# Fitting a minibinder to an acidic face of EngB

How can a small protein settle against a surface that mixes negative charge with greasy patches? Burying a carboxylate costs it its water, while nonpolar side chains favor being covered. This largely helical site on the probable GTP-binding protein EngB, from an Erysipelotrichaceae bacterium, presents both. All structures and binding effects here are model predictions, and experiments might disagree.

Target sequence: MINFANAAFVKSATKLSEIPSLAMGEVLLVGKSNVGKSTFINNITNKKKLAYTSSKPGHTQLLNYYNIDNKFYMVDAPGYGYASKGVDLDALFGKMMDEYFKNPRLKLVVVLLDSRRELGENDVEIINYLHDQKIPLLILFTKCDKINQKEKAALLKHIKEVGVDDDYFFVSSLSKINIDKVKGYIENIVK

Starting binder, 65 residues: MKRKLTFKMNFKSGSTMTFSTYDEKFFKKVAKFLYKKYLKRGIVDEKDVFVYESETGEDLFYLLD

Computed backbone of the complex, before any changes:
């Protein structure tokens, strides 16, 4: 049983040659800017400030590595879809992410989606890319405390209509709803 | 009955991307975005982008107009 509370920041990497030397499986977190990736990292590790909002997407595209209980790395990708002066993260997405997705340590991509919104073009892009590359993925619908049951049903109908039938959990910024289930899902894959 | 639409790109790298849905409005929005983005970046050529009705194979490339 992995102790997710035994978590520490290791380093940031801008390319595969910079990833931590200790070889462990990796779980990548992806999502639009402000989807709640930092909140999720802090909730699943039971930390207040392990992860912060990522830096502005200026010159740095950083993969932030967190060692989880010396069993695997949780890797936080830059948020996609955020426009910034000087660097177009959408223009760099295919090149950097295409290189990273060839990483033999990668075990799972966790795609965070804001439960209040329909899928955007970038969400569709990453999900279908992962499908075509046969990379395992788990969908987390964030901020589920902000939606009611009618909105939840509409969201599930939308994702089915657009061809998304992957495993998913709803998670919250206010509680630890389903966090134990997410931990169990990850443990089964990184073994 | 709604038809299933497929968007496919064969990248110069040899990789592919495929997207399908029954929602034609959503399909056009996403497909136009991806086509324009990847064509502009030079990672796909127009001849390697396909839009078709998923069951019949009917060419629907004009939906990208």
């Amino acid at each position: 049983m992995i102790n997710f509370a035994n978590a520490a920041f290791v380093k940031s990497a801008t390319k595969l040659s910079e990833i931590p030397s200790l070889a462990m499986g990796e779980v990548l977190l992806v999502g639009k800017s402000n989807v709640g990736k930092s909140t999720f990292i802090n909730n699943i590790t039971n930390k207040k400030k392990l992860a912060y909002t990522s830096s502005k997407p200026g010159h740095t595209q950083l993969l932030n590595y967190y060692n989880i209980d010396n069993k695997f790395y949780m890797v936080d990708a830059p948020g996609y879809g955020y426009a910034s002066k000087g660097v177009d993260l959408d223009a760099l997405f295919g090149k950097m992410m295409d290189e990273y997705f060839k990483n033999p340590r990668l075990k799972l991509v966790v795609v965070l989606l804001d439960s209040r919104r329909e899928l955007g073009e970038n969400d569709v892009e990453i999900i279908n890319y992962l499908h075509d590359q046969k990379i395992p993925l788990l969908i987390l619908f964030t901020k589920c405390d902000k939606i009611n049951q009618k909105e939840k049903a509409a969201l599930l109908k939308h994702i089915k209509e657009v061809g998304v039938d992957d495993d998913y959990f709803f998670v919250s910024s206010l509680s630890k709803i389903n966090i134990d289930k997410v931990k169990g899902y990850i443990e089964n894959i990184v073994k | 009955m709604k038809r299933k639409l497929t968007f496919k790109m064969n990248f110069k790298s040899g990789s592919t991307m495929t997207f399908s849905t029954y929602d034609e409005k959503f399909f056009k929005k996403v497909a136009k975005f991806l086509y324009k983005k990847y064509l502009k970046r030079g990672i796909v050529d127009e001849k390697d982008v396909f839009v078709y009705e998923s069951e019949t194979g009917e060419d629907l490339f004009y939906l990208l107009d």

The binder meets the site mainly with its second strand and first helix. Each candidate is made from, and compared with, the baseline, meaning the best design so far. Mutations are always in the binder.

## Candidate 1: T21N

Q: Would T21N hurt the binder's grip on the target?

A: Yes, it is predicted to weaken binding. On the second strand, T21 hydrogen-bonds to the backbone of target E161 and rests against target V162. The variant has no reliable placement. Asparagine's longer amide side chain may fit this spot poorly. The baseline stays.

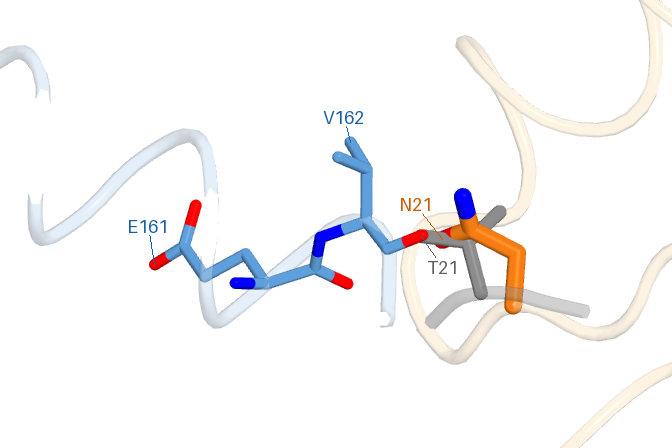
T21N beside target E161 and V162, with the old side chain gray, the new one orange and the target's residues blue. These views use one predicted model apiece and draw its polar contacts as dashes; the description keeps to bonds found in a majority of the models.

## Candidate 2: F19L

Q: Is F19L harmful or helpful?

A: Harmful, the prediction suggests. F19, on the same strand, lies against target V124, and with leucine the binding arrangement becomes uncertain. Leucine is also greasy, so the ring's size or flat shape may matter. F19 is kept.

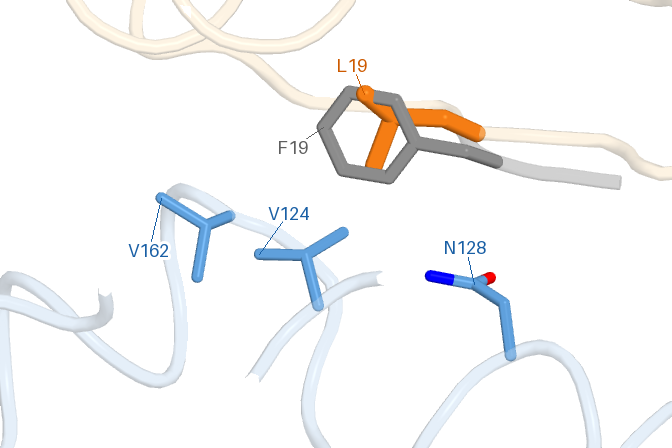
F19L with target V124, N128 and V162.

## Candidate 3: Y38F

Q: After Y38F, does the binder bind the target more or less avidly?

A: Less avidly, by prediction. Y38, in the first helix, both touches and hydrogen-bonds to target E125. The variant finds no dependable position. Removing the hydroxyl may leave that carboxylate beside a nonpolar ring without a replacement partner. The mutation is dropped.

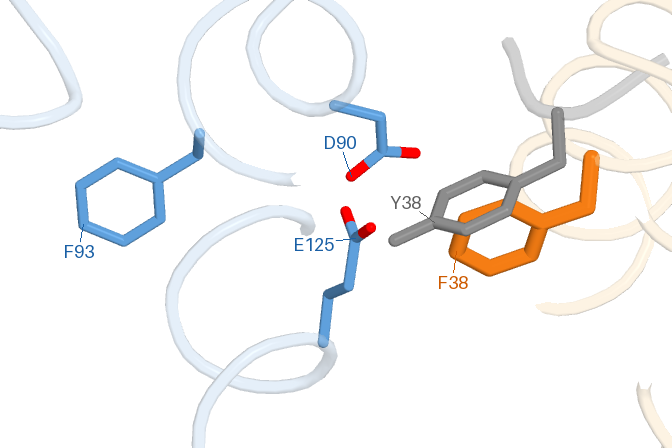
Y38F with target D90, F93 and E125.

## Candidate 4: K29Y

Q: Would K29Y loosen the binder's hold?

A: Yes, weaker binding is expected. The helix residue K29 leans on target E121, and with tyrosine the complex cannot be modelled with confidence. A flexible, positive side chain probably suits this acidic neighborhood better than a neutral ring. K29 stays.

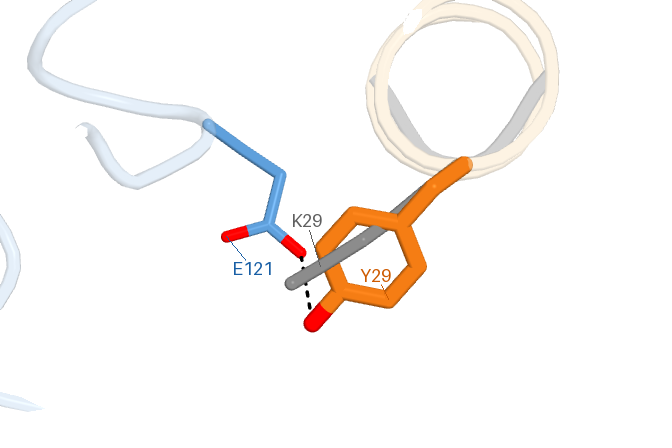
K29Y beside target E121.

## Candidate 5: K37H

Q: Does K37H harm or help?

A: It is predicted to harm. From the helix, K37 touches target D90 and forms a salt bridge with target E125. The variant's placement is unresolved. Histidine is shorter and mostly uncharged at neutral pH, so it probably cannot sustain that bridge. The baseline is unchanged.

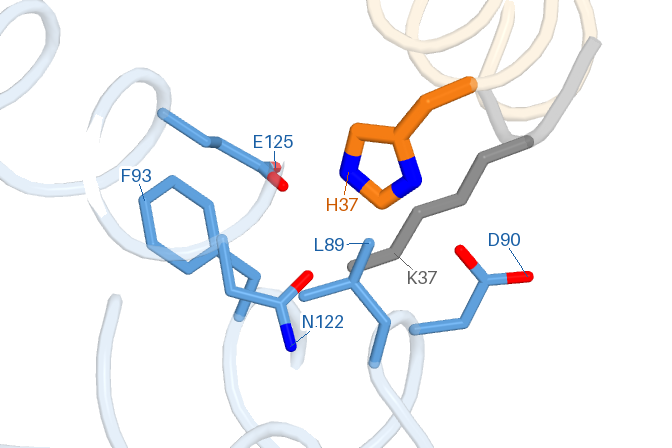
K37H with target L89, D90, F93, N122 and E125.

## Candidate 6: R41E

Q: After R41E, is binding more or less avid?

A: Less avid, as modelled. R41, further along the helix, only grazes target D90, A91 and G94, yet the variant has no trustworthy binding geometry. Reversing the charge may introduce repulsion from target D90, although such light contacts are thin evidence. R41 is retained.

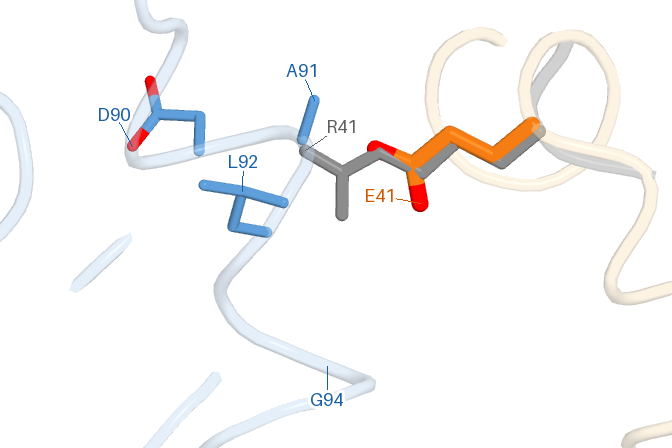
R41E, laid onto the earlier design's pose, with target D90, A91, L92 and G94.

## Candidate 7: S15N, F26Q, V30N

Q: Would S15N, F26Q and V30N together hurt the grip?

A: Yes, they are predicted to weaken it. On the strand, S15 just brushes target Q133. In the helix, F26 covers target L119, V124, H158 and V162, while V30 meets target E121 and V124. No clear complex emerges for the variant. Polar amides plausibly cover this greasy patch poorly, but no single mutation can be blamed. None is kept.

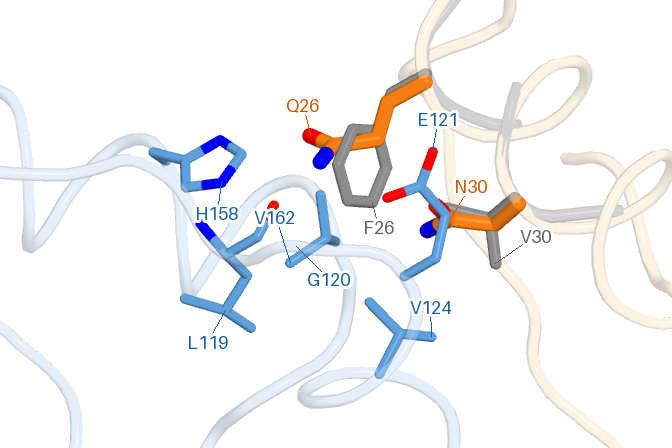
F26Q and V30N, laid onto the earlier design's pose, with target L119, G120, E121, V124, H158 and V162.

## Candidate 8: T21S

Q: Is T21S harmful or helpful?

A: Helpful, the prediction suggests. Serine keeps threonine's contact with target V162 but loses the hydrogen bond to the backbone of target E161, so the contacts alone do not explain the gain. Taken with T21N, this hints that small size matters more here than that bond. This candidate becomes the baseline.

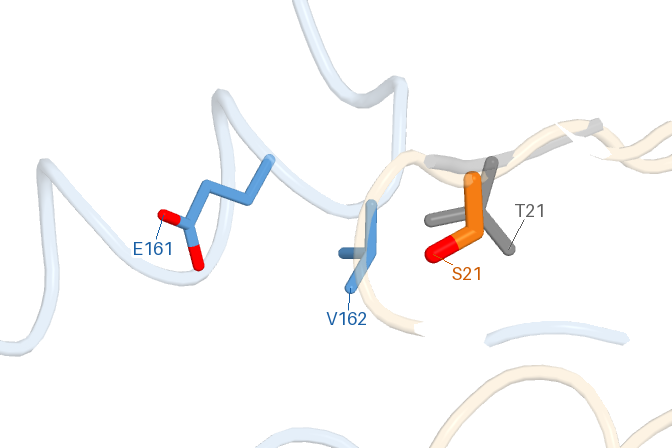
T21S beside target E161 and V162.

## Candidate 9: F11Y, T16S, Y38E

Q: After F11Y, T16S and Y38E, does the binder bind more or less avidly?

A: More avidly, by prediction. On the first strand, F11 has no lasting target contact, whereas Y11 hydrogen-bonds to target E125 and lies against target Y129. T16 only skims target D132, but S16 hydrogen-bonds to it. E38 gives up tyrosine's bond to target E125 and puts a like charge nearby.

Elsewhere, binder S15 gains contact with target Y129, and binder M17 with target E125 and N128. Binder Y22 loses its backbone bond to target E161, and binder K29 its contact with target E121. Y11 may take over the hydroxyl role of Y38, which would reconcile this result with Y38F, but the individual effects are not separated. All three mutations enter the baseline.

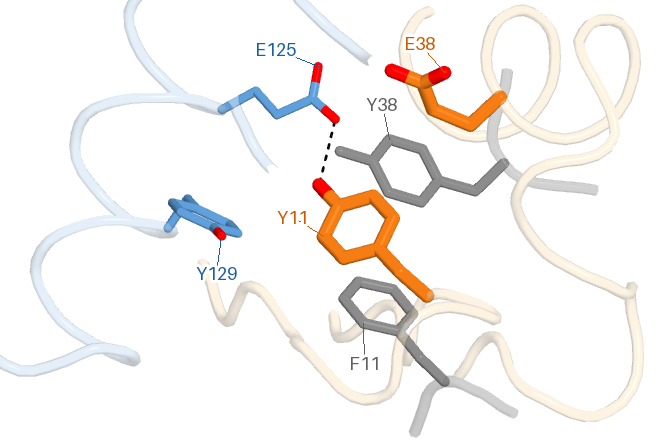
Y38E and F11Y with target E125 and Y129.

## Candidate 10: S16D

Q: Would S16D hurt the binder's grip?

A: Yes, binding is predicted to weaken sharply. The strand residue S16 hydrogen-bonds to target D132, and the aspartate variant cannot be placed reliably. Exchanging a hydroxyl donor for a carboxylate likely turns attraction into repulsion. S16 stays.

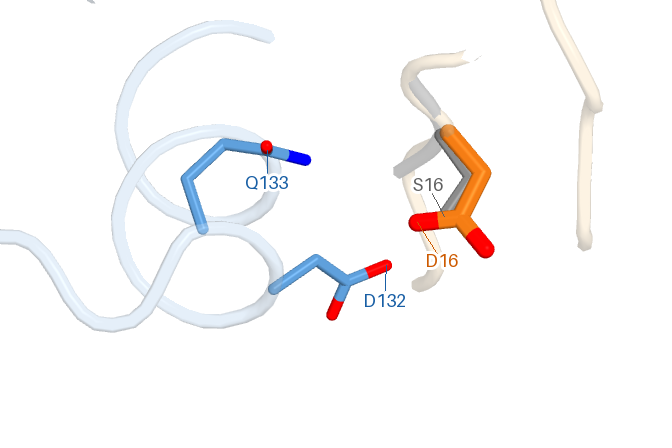
S16D, laid onto the earlier design's pose, with target D132 and Q133.

## Candidate 11: E53D

Q: Is E53D harmful or helpful?

A: Helpful, as modelled. Neither acid at this third-strand position makes a persistent target contact. Elsewhere, binder F26 gains contact with target E118, and binder K29 forms a salt bridge to it. These may contribute, but how the shorter side chain would bring them about is unclear. E53D is carried forward.

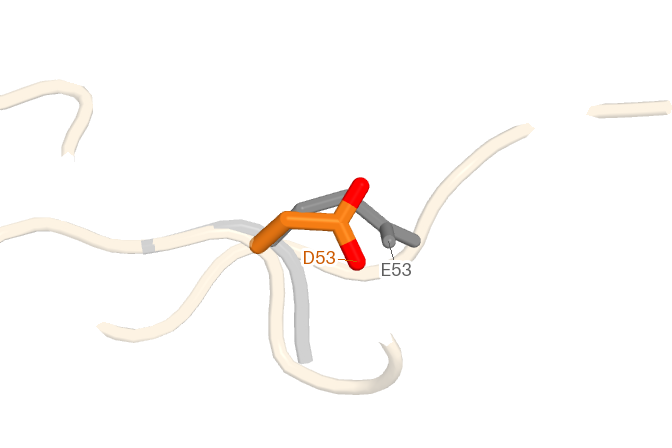
E53D, with no target residue close enough to draw.

## Candidate 12: S16A, M17A, F19Y

Q: After S16A, M17A and F19Y, is binding more or less avid?

A: Much less avid, the prediction suggests. All three sit on the second strand. S16 hydrogen-bonds to target D132 and, through the backbone, to target Q133. M17 lies across target E125, N128 and Y129, and F19 against target V124 and N128. The variant's position is uncertain. The alanines remove a hydroxyl and much packing surface, while tyrosine adds polarity near a valine, and any of these could cost binding. The baseline stands.

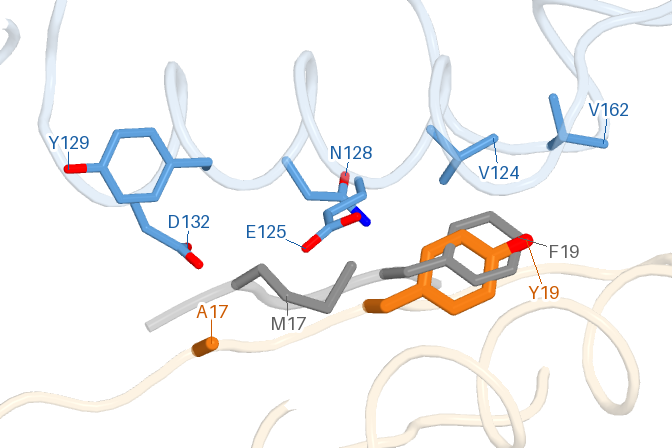
M17A and F19Y with target V124, E125, N128, Y129, D132 and V162.

## Candidate 13: K29R

Q: Would K29R hurt the binder's hold?

A: Yes, it is expected to weaken binding. K29 forms a salt bridge with target E118, and arginine bridges to both target E118 and E121. The added pairing looks attractive, so the contacts leave the loss unexplained. With K29Y, this suggests a preference for lysine that goes beyond charge. K29 is kept.

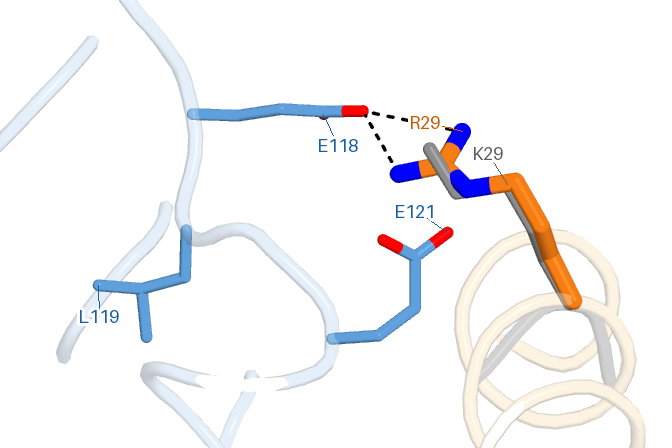
K29R with target E118, L119 and E121.

## Candidate 14: M17F, F33L, R41K

Q: Are M17F, F33L and R41K together harmful or helpful?

A: Very harmful, by prediction. M17 fits against target E125, N128 and Y129. In the helix, F33 rests on target E121, while R41 touches target D90 and hydrogen-bonds to its backbone. The variant yields no convincing complex. Each swap preserves greasiness or charge but changes shape, which may spoil the fit; the responsible change is unknown. All are discarded.

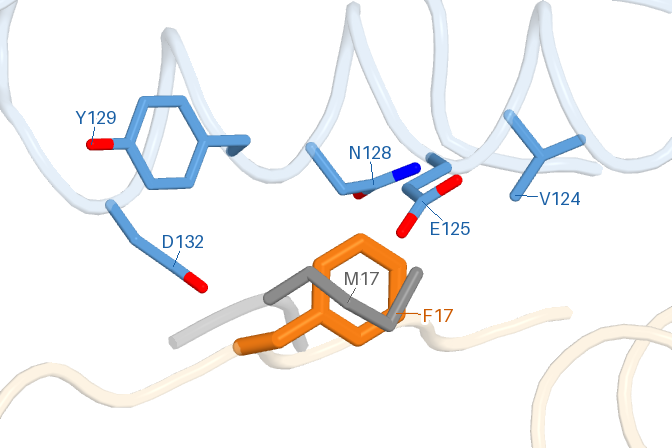
M17F with target V124, E125, N128, Y129 and D132.

## Candidate 15: D65R

Q: After D65R, does the binder bind more or less avidly?

A: More avidly, as modelled. Neither residue at the binder's C-terminus stays in contact with the target. Elsewhere, the backbone of binder M17 gains a hydrogen bond to target D132, and binder Y22 recovers its backbone bond with target E161. A more positive binder may suit the acidic site, though no direct contact accounts for the gain. D65R joins the baseline.

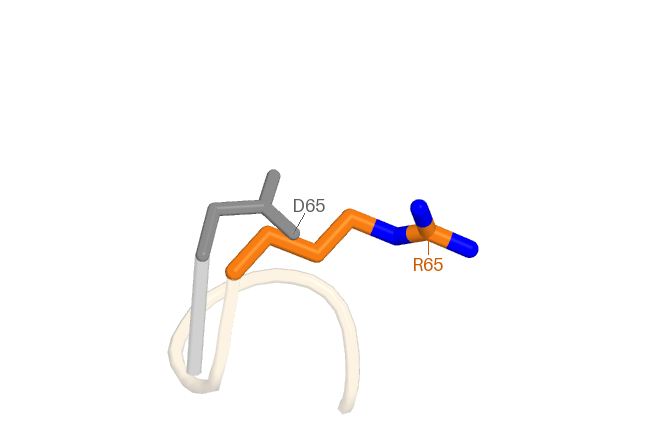
D65R, with no target residue near enough to show.

## Candidate 16: S16G

Q: Would S16G hurt the grip?

A: Yes, weaker binding is predicted. The hydrogen bonds from S16 to target D132 and Q133 give way to glancing contact with those residues and target Y129, although binder F26 gains contact with target L119. Glycine lacks the hydroxyl and may also make the strand floppier. The baseline keeps serine.

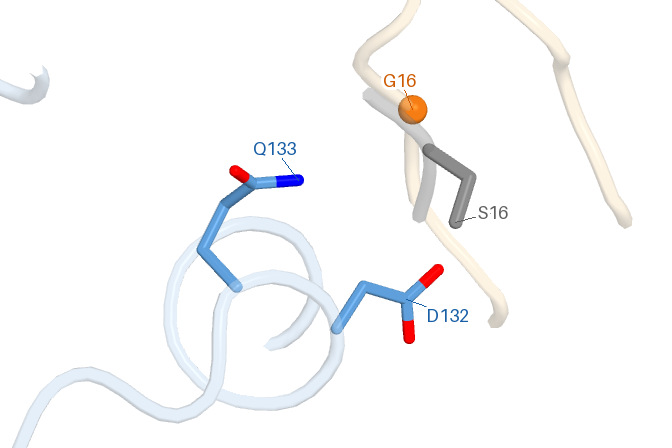
S16G beside target D132 and Q133.

## Candidate 17: K2D, F19L, E38S

Q: Do K2D, F19L and E38S together harm or help?

A: They are predicted to harm greatly. K2, in the N-terminal loop, forms a salt bridge with target E161. F19 covers target V124, N128 and V162, and E38 touches target E125 despite their like charges. The variant has no well-defined placement. K2D could replace attraction with repulsion, and F19L is unfavorable alone in an earlier baseline, but the effect of E38S cannot be separated. None is adopted.

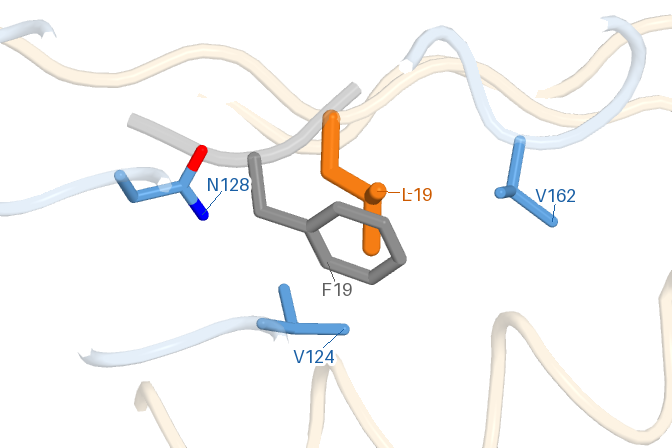
F19L with target V124, N128 and V162.

## Candidate 18: S15K, S16T, D23N

Q: After S15K, S16T and D23N, is binding more or less avid?

A: Far less avid, by prediction. S15 sits against target Y129, S16 bonds to target D132 and Q133, and the loop residue D23 touches the like-charged target E161. The variant cannot be positioned with confidence. Larger strand side chains may crowd the interface, outweighing any relief from neutralizing D23, though the mutations are not tested separately. The baseline stays.

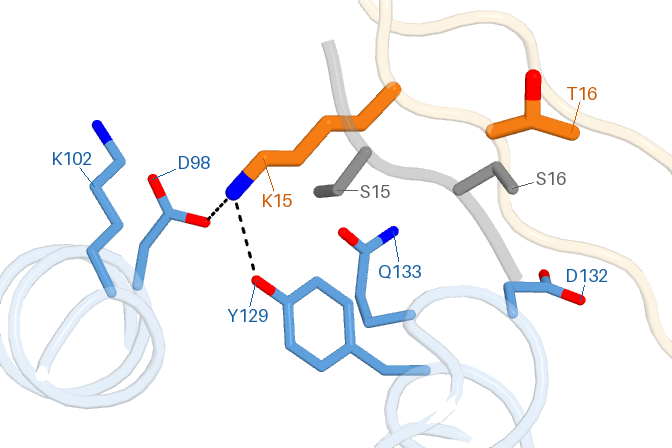
S15K and S16T with target D98, K102, Y129, D132 and Q133.

## What this target wants from a binder

The best design is candidate 15, carrying F11Y, T16S, T21S, Y38E, E53D and D65R. It is predicted to bind far better than the start, with a confidently modelled interface.

Final binder: MKRKLTFKMNYKSGSSMTFSSYDEKFFKKVAKFLYKKELKRGIVDEKDVFVYDSETGEDLFYLLR

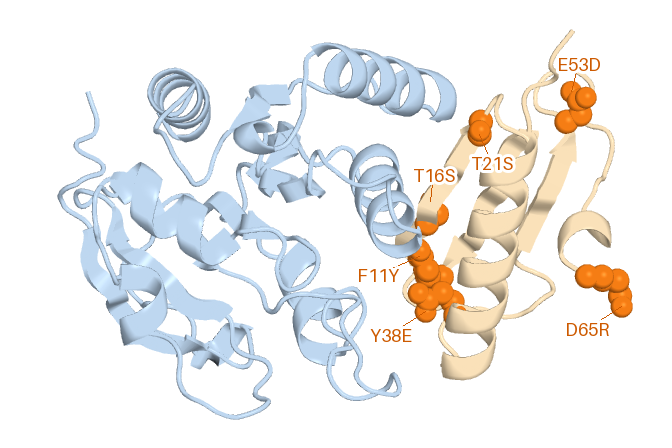
The whole final complex, with the target pale blue, the binder pale orange and side chains that differ from the start as orange spheres.

The predictions favor a greasy center, with binder F19, F26 and V30 covering target V124 and its neighbors, and binder M17 lying along target E125, N128 and Y129. Of these, only the preference for F19 over leucine is tested alone.

Around that center, they favor partners for the target's acids: binder S16 for target D132, binder Y11 and K37 for target E125, binder K29 for target E118 and binder K2 for target E161. Small serine is preferred at binder position 21, and arginine at 41, where it finally bonds to the backbone of target F93. Binder M17, T18 and Y22 add backbone hydrogen bonds.

The predictions discourage acids at binder positions 16 and 41, glycine at 16, rings at 29 and 37, and probably polar replacements in the center. Charge matching alone is an unreliable guide: binder E38 is tolerated beside target E125 in a design with Y11, while K29R adds a salt bridge yet is predicted to bind less well.